Designing an antibody Fv against a thioredoxin family protein

How does an antibody grip a surface where greasy rings lie among charges and loop backbone? Covering the rings sheds water favorably, but any polar group covered along with them needs a new partner. That was the problem posed by this site on a thioredoxin family protein from Bacillota.

Target sequence: MEELIMNNPISIVYFSGSTCGACDAIKEKILYIIKDYNEIKFLEINAIENKVLASRNDIFSLPILLLFINGKETLRFGRYFDILEFKNSINRYYNLIYK

Starting Fv, heavy and light variable domains: VH: EVQLVESGGGLVQPGGSLRLSCAASGFSLRYYDMSWVRQAPGKGLEWVSLIGISGNSIYYADSVKGRFTISRDNSKNTLYLQMNSLRAEDTAVYYCAREFDFLVEIGQGVWGQGTLVTVSS VL: DIQMTQSPSSLSASVGDRVTITCQASQDIDDYLNWYQQKPGKAPKLLIYDASGRLTGVPSRFSGSGSGTDFTFTISSLQPEDIATYYCQQDDIAPLTFGQGTKVEIK

Backbone model:
């Protein structure tokens, strides 16, 4: 996790769990949205198997998507996140960094 | 200890307004989806509204859209429900509720005790 | 909106009986189904999450099963302290609708 965040200007860390039925569906939506942004790195973490890491990042429910910009958590999205808000945020930060 | 305490209920006339508060202690409410749920006397539970972790994740039941506004103030660790244009059918006990925390596995979830809103002429 | 239909609306059973409550969703909600217990004058209490996940501290006589549209909540051996109203709730898509409730009584 830390190496990904520090080495990439834009990173997405997606916390999921084996008991989370919607986690796969939301992951597919995320991956579909970011497929056109090749500089964005994606990492999925099983929070149930990595509870210390989840706790360190204030992950108390699943799924949680963290957006890191230049090593800093900039946005946090939960189970009921707005797809349009996510798309607009990705487009804005990608253009600011790579355009 | 993890706790939610609702306040601000009372008697109000139809067309009036009330603001409910839900004070959280023992956890930071910014990291959870938060809901309001109501129960009319002798009736079942009705979900009212949710505010998610991200700032634009706000949802309402159709019965309250345009009249009720959910918000939170993370610096005060408090959830709010502004209720305008109140109707007799809004009479209920209003609960605030926090999403289940998988890390602690608390066996009851976190709900407040409820606050009664009575809308009557 | 997703409608949640519980059955039965009330039941009466003896201590030690197996109690079964069903909940049907108007569309596929995968396993995003919760079961709540509410005793008179109290706030609801979550017992089962994700259709079958039992919270820590919830007695093992409580269980849930199902996926898609058809869900079942079971009390394997009814106890006097289980007198309550039980609700299903879907939490797949807002509005996060509840079933109408099932009142469980002894005798």
């Amino acid at each position: 996790m830390e190496e990904l965040i520090m080495n990439n200007p834009i990173s997405i860390v997606y916390f999921s769990g084996s008991t989370c039925g919607a986690c796969d569906a939301i992951k597919e939506k995320i991956l579909y949205i970011i497929k056109d942004y090749n500089e964005i790195k994606f990492l999925e973490i099983n929070a149930i198997e990595n509870k210390v890491l989840a706790s360190r990042n204030d992950i108390f429910s699943l799924p949680i998507l963290l957006l890191f910009i230049n090593g800093k958590e900039t946005l946090r999205f939960g189970r009921y996140f707005d797809i349009l808000e996510f798309k607009n945020s990705i487009n804005r930060y990608y253009n600011l960094i790579y355009k | 200890e993890v706790q939610l305490v609702e306040s601000g209920g009372g008697l109000v006339q139809p067309g009036g307004s009330l603001r409910l508060s839900c004070a959280a202690s023992g956890f930071s409410l910014r990291y959870y989806d938060m809901s309001w749920v109501r129960q009319a006397p002798g009736k079942g539970l009705e979900w009212v509204s949710l505010i998610g972790i991200s700032g634009n994740s706000i949802y309402y039941a159709d019965s309250v859209k345009g009249r009720f506004t959910i918000s939170r103030d993370n610096s005060k660790n408090t959830l709010y429900l502004q209720m305008n244009s109140l109707r007799a059918e809004d009479t209920a006990v209003y609960y605030c509720a926090r999403e289940f925390d998988f890390l602690v596995e608390i066996g009851q979830g976190v709900w407040g005790q409820g606050t009664l809103v009575t809308v009557s002429s | 909106d997703i409608q949640m239909t519980q059955s039965p609306s009330s039941l009466s059973a003896s201590v030690g009986d197996r109690v079964t409550i069903t909940c049907q969703a108007s569309q596929d909600i995968d396993d995003y189904l919760n079961w709540y217990q509410q005793k008179p004058g109290k706030a609801p209490k979550l017992l089962i999450y994700d259709a079958s996940g039992r919270l820590t501290g919830v007695p093992s006589r409580f269980s849930g099963s199902g996926s898609g549209t058809d869900f079942t909540f079971t009390i394997s051996s009814l106890q006097p302290e289980d007198i309550a109203t039980y609700y299903c709730q879907q939490d797949d898509i807002a509005p996060l609708t509840f079933g109408q409730g099932t009142k469980v009584e002894i005798k």

All structures and binding effects here were computed, and none is an experimental finding. Binder residues are labelled heavy or light and numbered sequentially along each chain; residues without a chain label are the target's. Each variant was built on, and compared with, the best design so far, called the incumbent.

1. The first variant was heavy D33Y+F102Y. Heavy D33 had grazed target R79 and Y80, while heavy F102 had nestled among A47, I48 and I59 through L62, making a backbone-to-backbone hydrogen bond with F60. Predicted binding was greatly weakened relative to the starting design. No reliable pose emerged, so crowding by the added ring or hydroxyl remained only a guess.

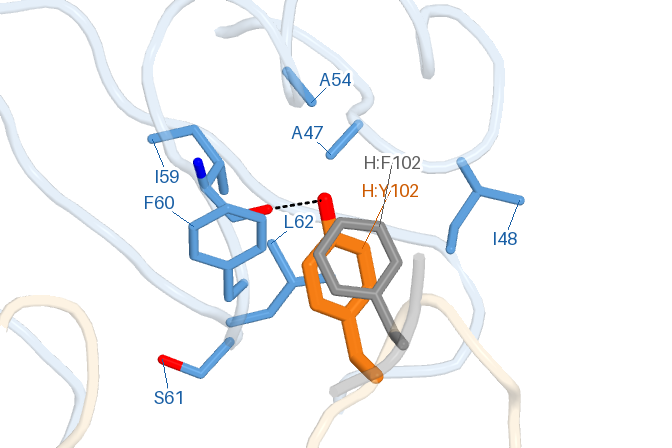
Heavy F102Y near target I48, F60 and L62, with the old side chain gray, the new one orange and target residues blue. Throughout, dashed lines are the polar contacts of just the one model drawn; the discussion ignores those that don't recur across predictions.

2. Heavy Y32I + light L96T changed residues that had rested against target F60 and Y80, respectively. Bearing these mutations, the binder was predicted to bind less strongly. The isoleucine still met F60, but the threonine only skimmed Y80, and heavy Y31 lost its hydrogen bond to D58. Smaller side chains probably covered the target's rings less well.

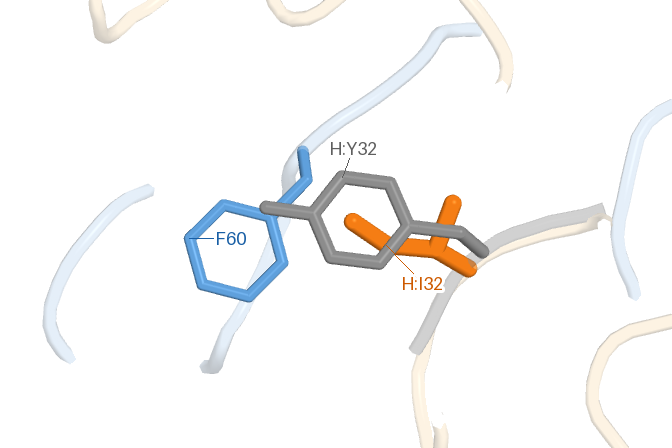
Heavy Y32I beside target F60.

3. In heavy Y32F+N56S, the old residues had touched target F60 and E85, respectively. Swapped into the incumbent, the pair left predicted binding about the same. The phenylalanine stayed against F60 and the serine hydrogen-bonded to E85, while heavy Y59 lost its bond to the Y80 backbone. The tyrosine hydroxyl at heavy 32 appeared dispensable.

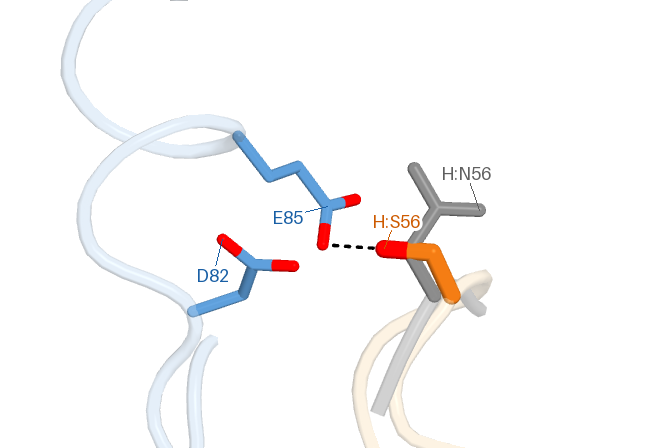
Heavy N56S near target D82 and E85.

4. Next came light Y32D+G53N. Light Y32 had lain against target A22 and hydrogen-bonded to its backbone; light G53 had made no lasting contact. The prediction was for improved binding, and this variant became the incumbent. Light D32 and the existing light D91 both formed salt bridges with R79, while light N53 brushed T19. Pairing the arginine with carboxylates was the likeliest benefit, though neither mutation was tested alone.

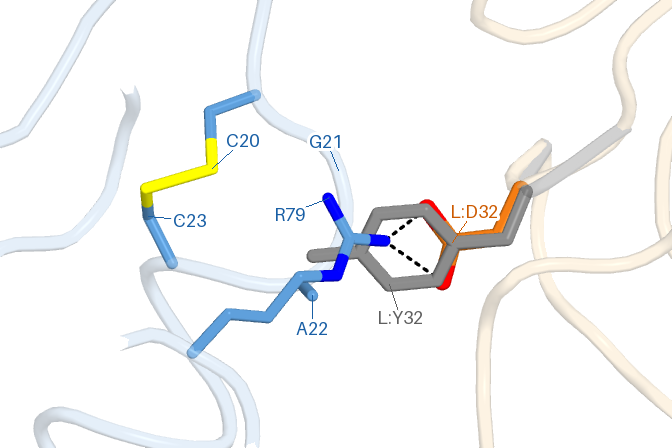
Light Y32D near target A22 and R79.

5. Heavy L50I+E105Y altered a leucine lying against target Y80 and a glutamate with no stable contact in the incumbent. With these mutations, the binder was expected to bind far less strongly. The isoleucine still reached Y80 and the tyrosine found no partner, but heavy Y31, S54 and S57 each lost a contact. Branching nearer the backbone may have unsettled the fit, though the contacts did not identify a cause.

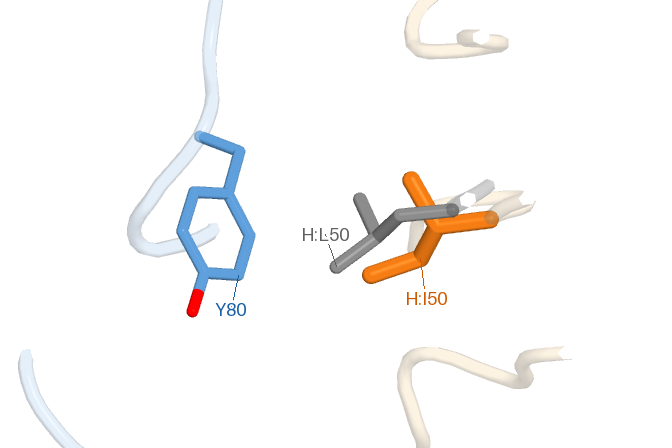
Heavy L50I beside target Y80.

6. In heavy Y59L + light D92L, the tyrosine had leaned on target Y80 and hydrogen-bonded to its backbone, and the aspartate had grazed R79 and Y80. Placed in the incumbent, the pair impaired modelled binding. Heavy L59 kept the nonpolar contact without the hydrogen bond, and light L92 stayed peripheral. Since variant 3 had lost that bond harmlessly, the missing ring may have mattered more.

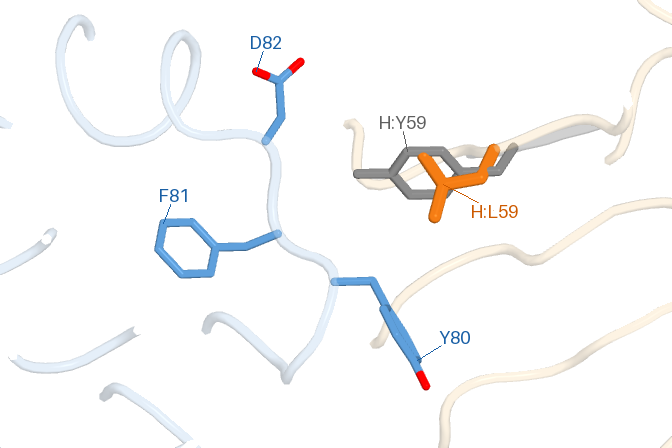
Heavy Y59L near target Y80, F81 and D82.

7. Heavy S54R+S57L replaced one serine touching target F77 and another hydrogen-bonded to the Y80 backbone. Computed binding was much weakened. The arginine reached R76 and F77 and formed a salt bridge with E85, while the leucine met Y80, F81 and D82. Yet heavy 57 and 59 both lost their bonds to the Y80 backbone. The added contacts apparently could not repay the cost of bulk where small polar residues had fitted.

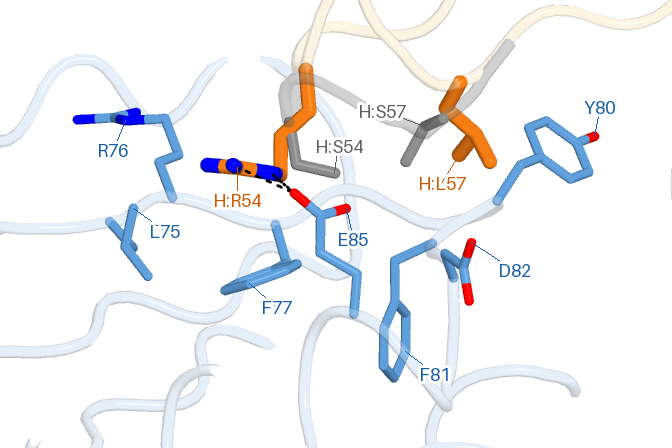
Heavy S54R+S57L near target R76, F77, Y80 and E85.

8. Heavy F102Q + light D92L changed the phenylalanine in the hollow between target I48 and L62, along with the aspartate at the edge of R79 and Y80. So mutated, the binder had roughly unchanged predicted strength. The glutamine made fewer nonpolar contacts, but kept the backbone bond with F60, touched L62 and hydrogen-bonded to its backbone. Polar bonding plausibly compensated for the ring. Light L92 again sat at the margin.

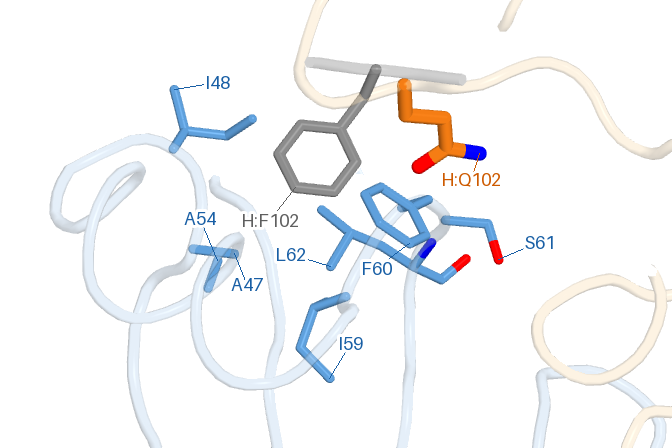
Heavy F102Q near target I48, F60 and L62.

9. In heavy N56S+F102K, the asparagine had touched target E85 and bonded to it through its own backbone, and the phenylalanine had occupied the hollow. Introduced into the incumbent, these mutations reduced predicted binding. The serine hydrogen-bonded to E85, but the lysine made no lasting contact, and light D91 lost its salt bridge with R79. Although heavy L103 reached I48 and L62, the largely nonpolar hollow probably suited a charge poorly.

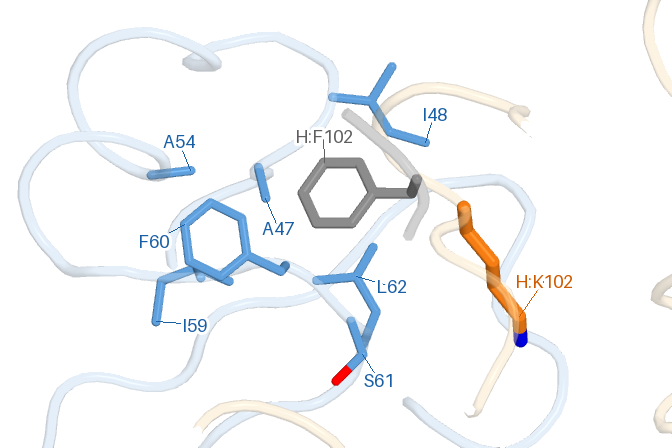
Heavy F102K near target I48, F60 and L62.

10. Heavy Y31K+S57K came next. The tyrosine had spanned target D58, F60 and R76, hydrogen-bonding to D58, and the serine had bonded to the Y80 backbone. The prediction was for far weaker binding. The complex could not be modelled with confidence, leaving no contacts to interpret, though both lysines replaced residues with specific polar partners.

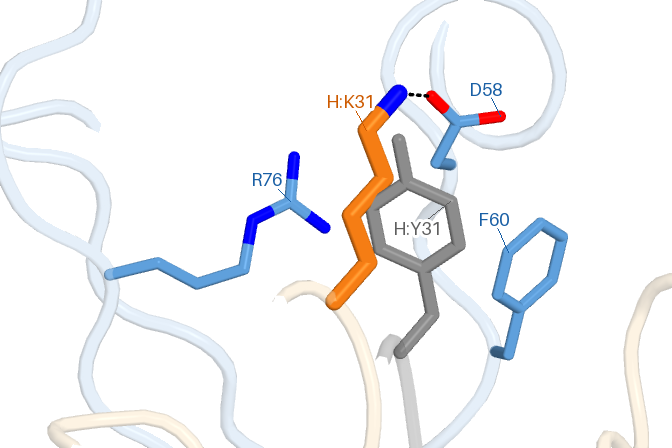
Heavy Y31K near target D58, F60 and R76.

11. Heavy Y31R+N56L replaced the same tyrosine and the asparagine bonded to target E85. Carrying this pair, the binder was predicted to bind much less strongly. The arginine touched F60 and formed a salt bridge with D58 but did not contact R76, and the leucine hardly reached E85. A positive charge near R76 and the loss of a polar partner for E85 could both have contributed.

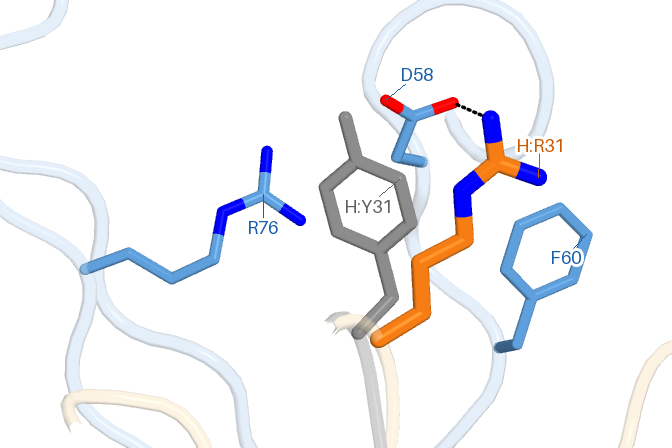
Heavy Y31R near target D58, F60 and R76.

12. Heavy I106R + light A94P changed two residues that had made no stable contact with the target. Swapped into the incumbent, they boosted predicted binding, and both were carried forward. Light P94 now lay against Y80, while heavy R106 remained without a partner. Proline may have added nonpolar cover while stiffening its loop, but an indirect contribution from the arginine could not be excluded.

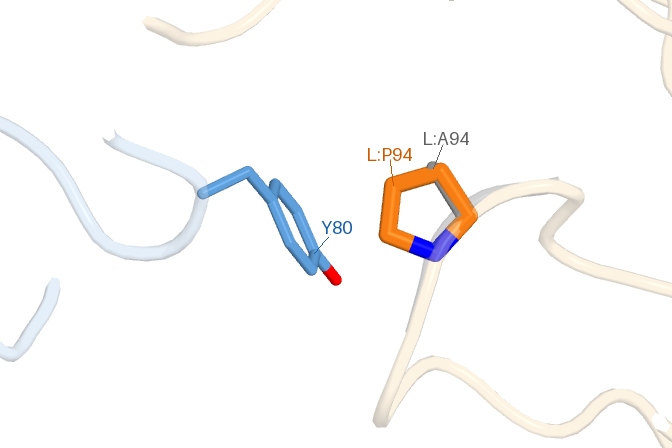
Light A94P beside target Y80.

13. In heavy Y32F+G52S, the tyrosine had rested on target F60 and the glycine had made no lasting contact. Modelled binding was weakened. The phenylalanine kept its contact and the serine skimmed Y80, but heavy S57 and Y59 lost their bonds to the Y80 backbone, with heavy S57 turning to that of D82. Because heavy Y32F had been tolerated in variant 3, a side chain at heavy 52 was the likelier disturbance.

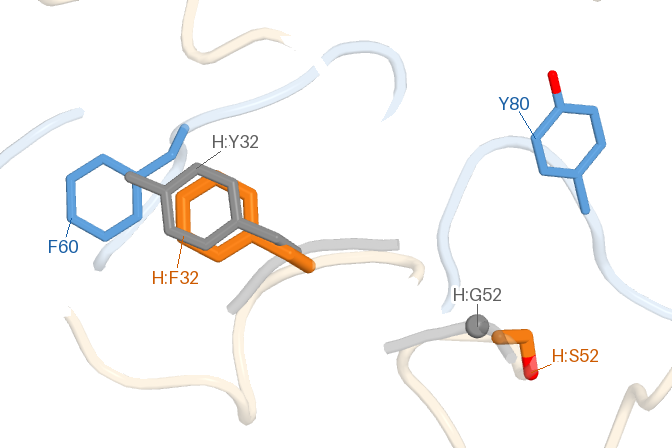
Heavy Y32F+G52S near target F60 and Y80.

14. Heavy Y31W + light D50T replaced the tyrosine across target D58, F60 and R76 and an aspartate grazing T19. With these mutations, the binder was expected to bind about as strongly as the incumbent. Tryptophan covered the same residues without the hydrogen bond to D58, and the threonine bonded to the T19 backbone. An aromatic face seemed more important at heavy 31 than the hydroxyl.

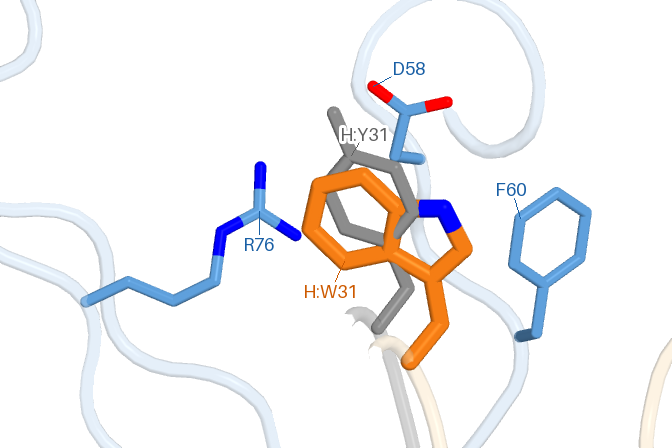
Heavy Y31W near target D58, F60 and R76.

15. Heavy Y31K + light D30L again changed the tyrosine spanning target D58, F60 and R76, now with an aspartate that had no stable contact. Placed in the incumbent, the pair impaired predicted binding. The lysine touched F60 and formed a salt bridge with D58 but missed R76; the leucine brushed G21 and A25. As in variant 11, an ion pair seemed a poor substitute for the ring.

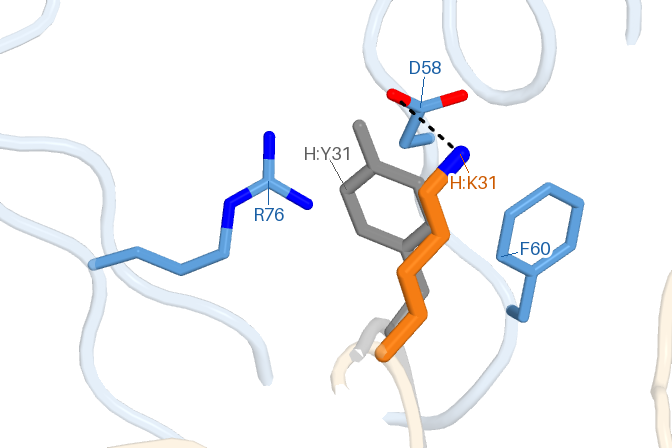
Heavy Y31K beside target D58, F60 and R76.

16. In heavy Y32F+G55P, the tyrosine had touched target F60 and the glycine had lacked a steady partner. Computed binding improved, making this the incumbent. Heavy F32 stayed on F60, heavy P55 met F77 and heavy I53 reached I64. Heavy S54 gained hydrogen bonds to the G78 and Y80 backbones, while heavy Y59 lost its bond to Y80. Proline probably favored a better-fitting loop shape, although it was never tested alone.

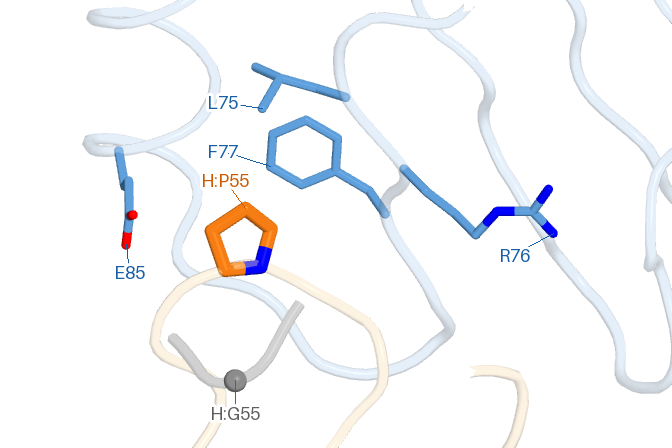
Heavy G55P near target R76, F77 and E85, with the old binder laid onto the new pose.

17. Heavy D33E + light I93E changed an aspartate lying against target Y80 and an isoleucine with no lasting contact. Bearing them, the binder showed about the same predicted strength. Heavy E33 stayed on Y80 and bonded to the R79 backbone, and light E93 skimmed Y80. Heavy S54 lost its bonds to G78 and Y80, so gains and losses may have cancelled.

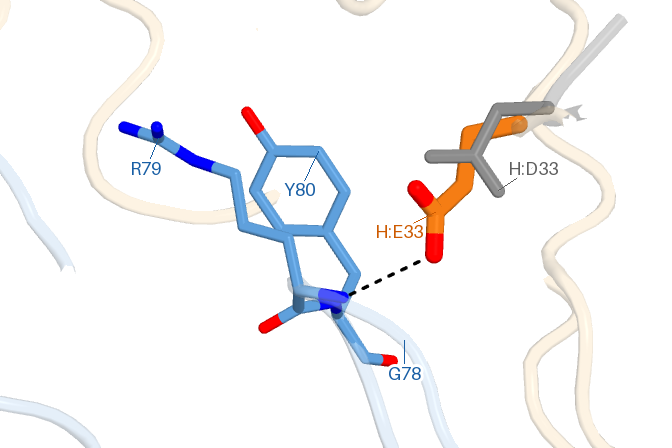
Heavy D33E near target G78, R79 and Y80.

18. Heavy P55E+F102K replaced the proline against target F77 and the phenylalanine in the hollow. Swapped into the incumbent, the pair lowered modelled binding. The glutamate only grazed E85, and heavy S54 lost its bonds to G78 and Y80. The lysine gave up the hollow and the F60 bond, reaching the T19 backbone close to the like charge of R79. Both mutations plausibly cost something.

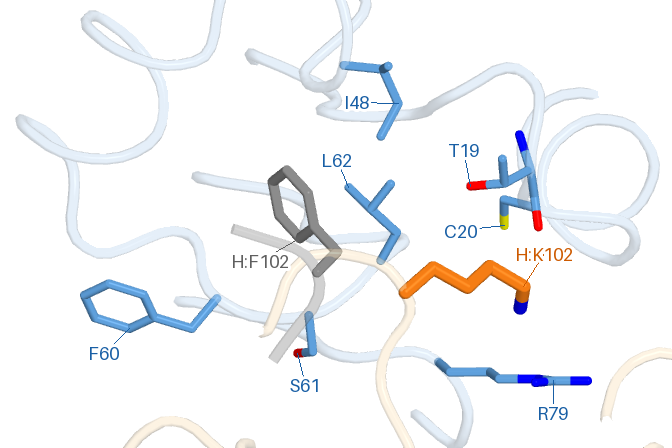
Heavy F102K near target T19, F60, L62 and R79.

The best design was variant 16, carrying heavy Y32F+G55P+I106R and light Y32D+G53N+A94P. It was predicted to bind far better than the start, with a confidently modelled interface.

Final sequences: VH: EVQLVESGGGLVQPGGSLRLSCAASGFSLRYFDMSWVRQAPGKGLEWVSLIGISPNSIYYADSVKGRFTISRDNSKNTLYLQMNSLRAEDTAVYYCAREFDFLVERGQGVWGQGTLVTVSS VL: DIQMTQSPSSLSASVGDRVTITCQASQDIDDDLNWYQQKPGKAPKLLIYDASNRLTGVPSRFSGSGSGTDFTFTISSLQPEDIATYYCQQDDIPPLTFGQGTKVEIK

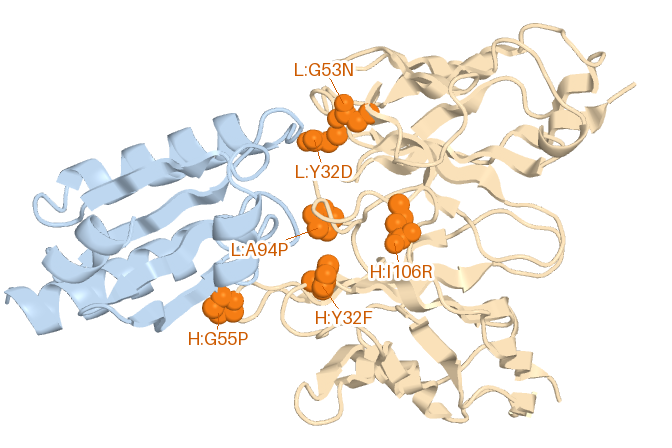
The final complex, with the target pale blue, the binder pale orange and side chains that differ from the start as orange spheres.

The predictions favored a binder that covered target F60 and Y80 and paired the polar groups around them. Near F60, that meant aromatic rings at heavy 31 and 32, and a neutral heavy 102, phenylalanine or glutamine, that kept the backbone hydrogen bond. Around Y80, they favored leucine at heavy 50 and light 96, tyrosine at heavy 59 and proline at light 94. Target R79 was best met by carboxylates at light 32 and 91. Along F77 to Y80, the preferred loop had glycine at heavy 52, serines at heavy 54 and 57 and proline at heavy 55, with a small polar heavy 56 facing E85.

Since mutations came in pairs, these preferences remain inferences. The predictions argued against positive charges at heavy 31 or 102, long side chains in place of the two serines, and thinner cover over the target's rings. A new salt bridge looked useful only when the surrounding fit survived.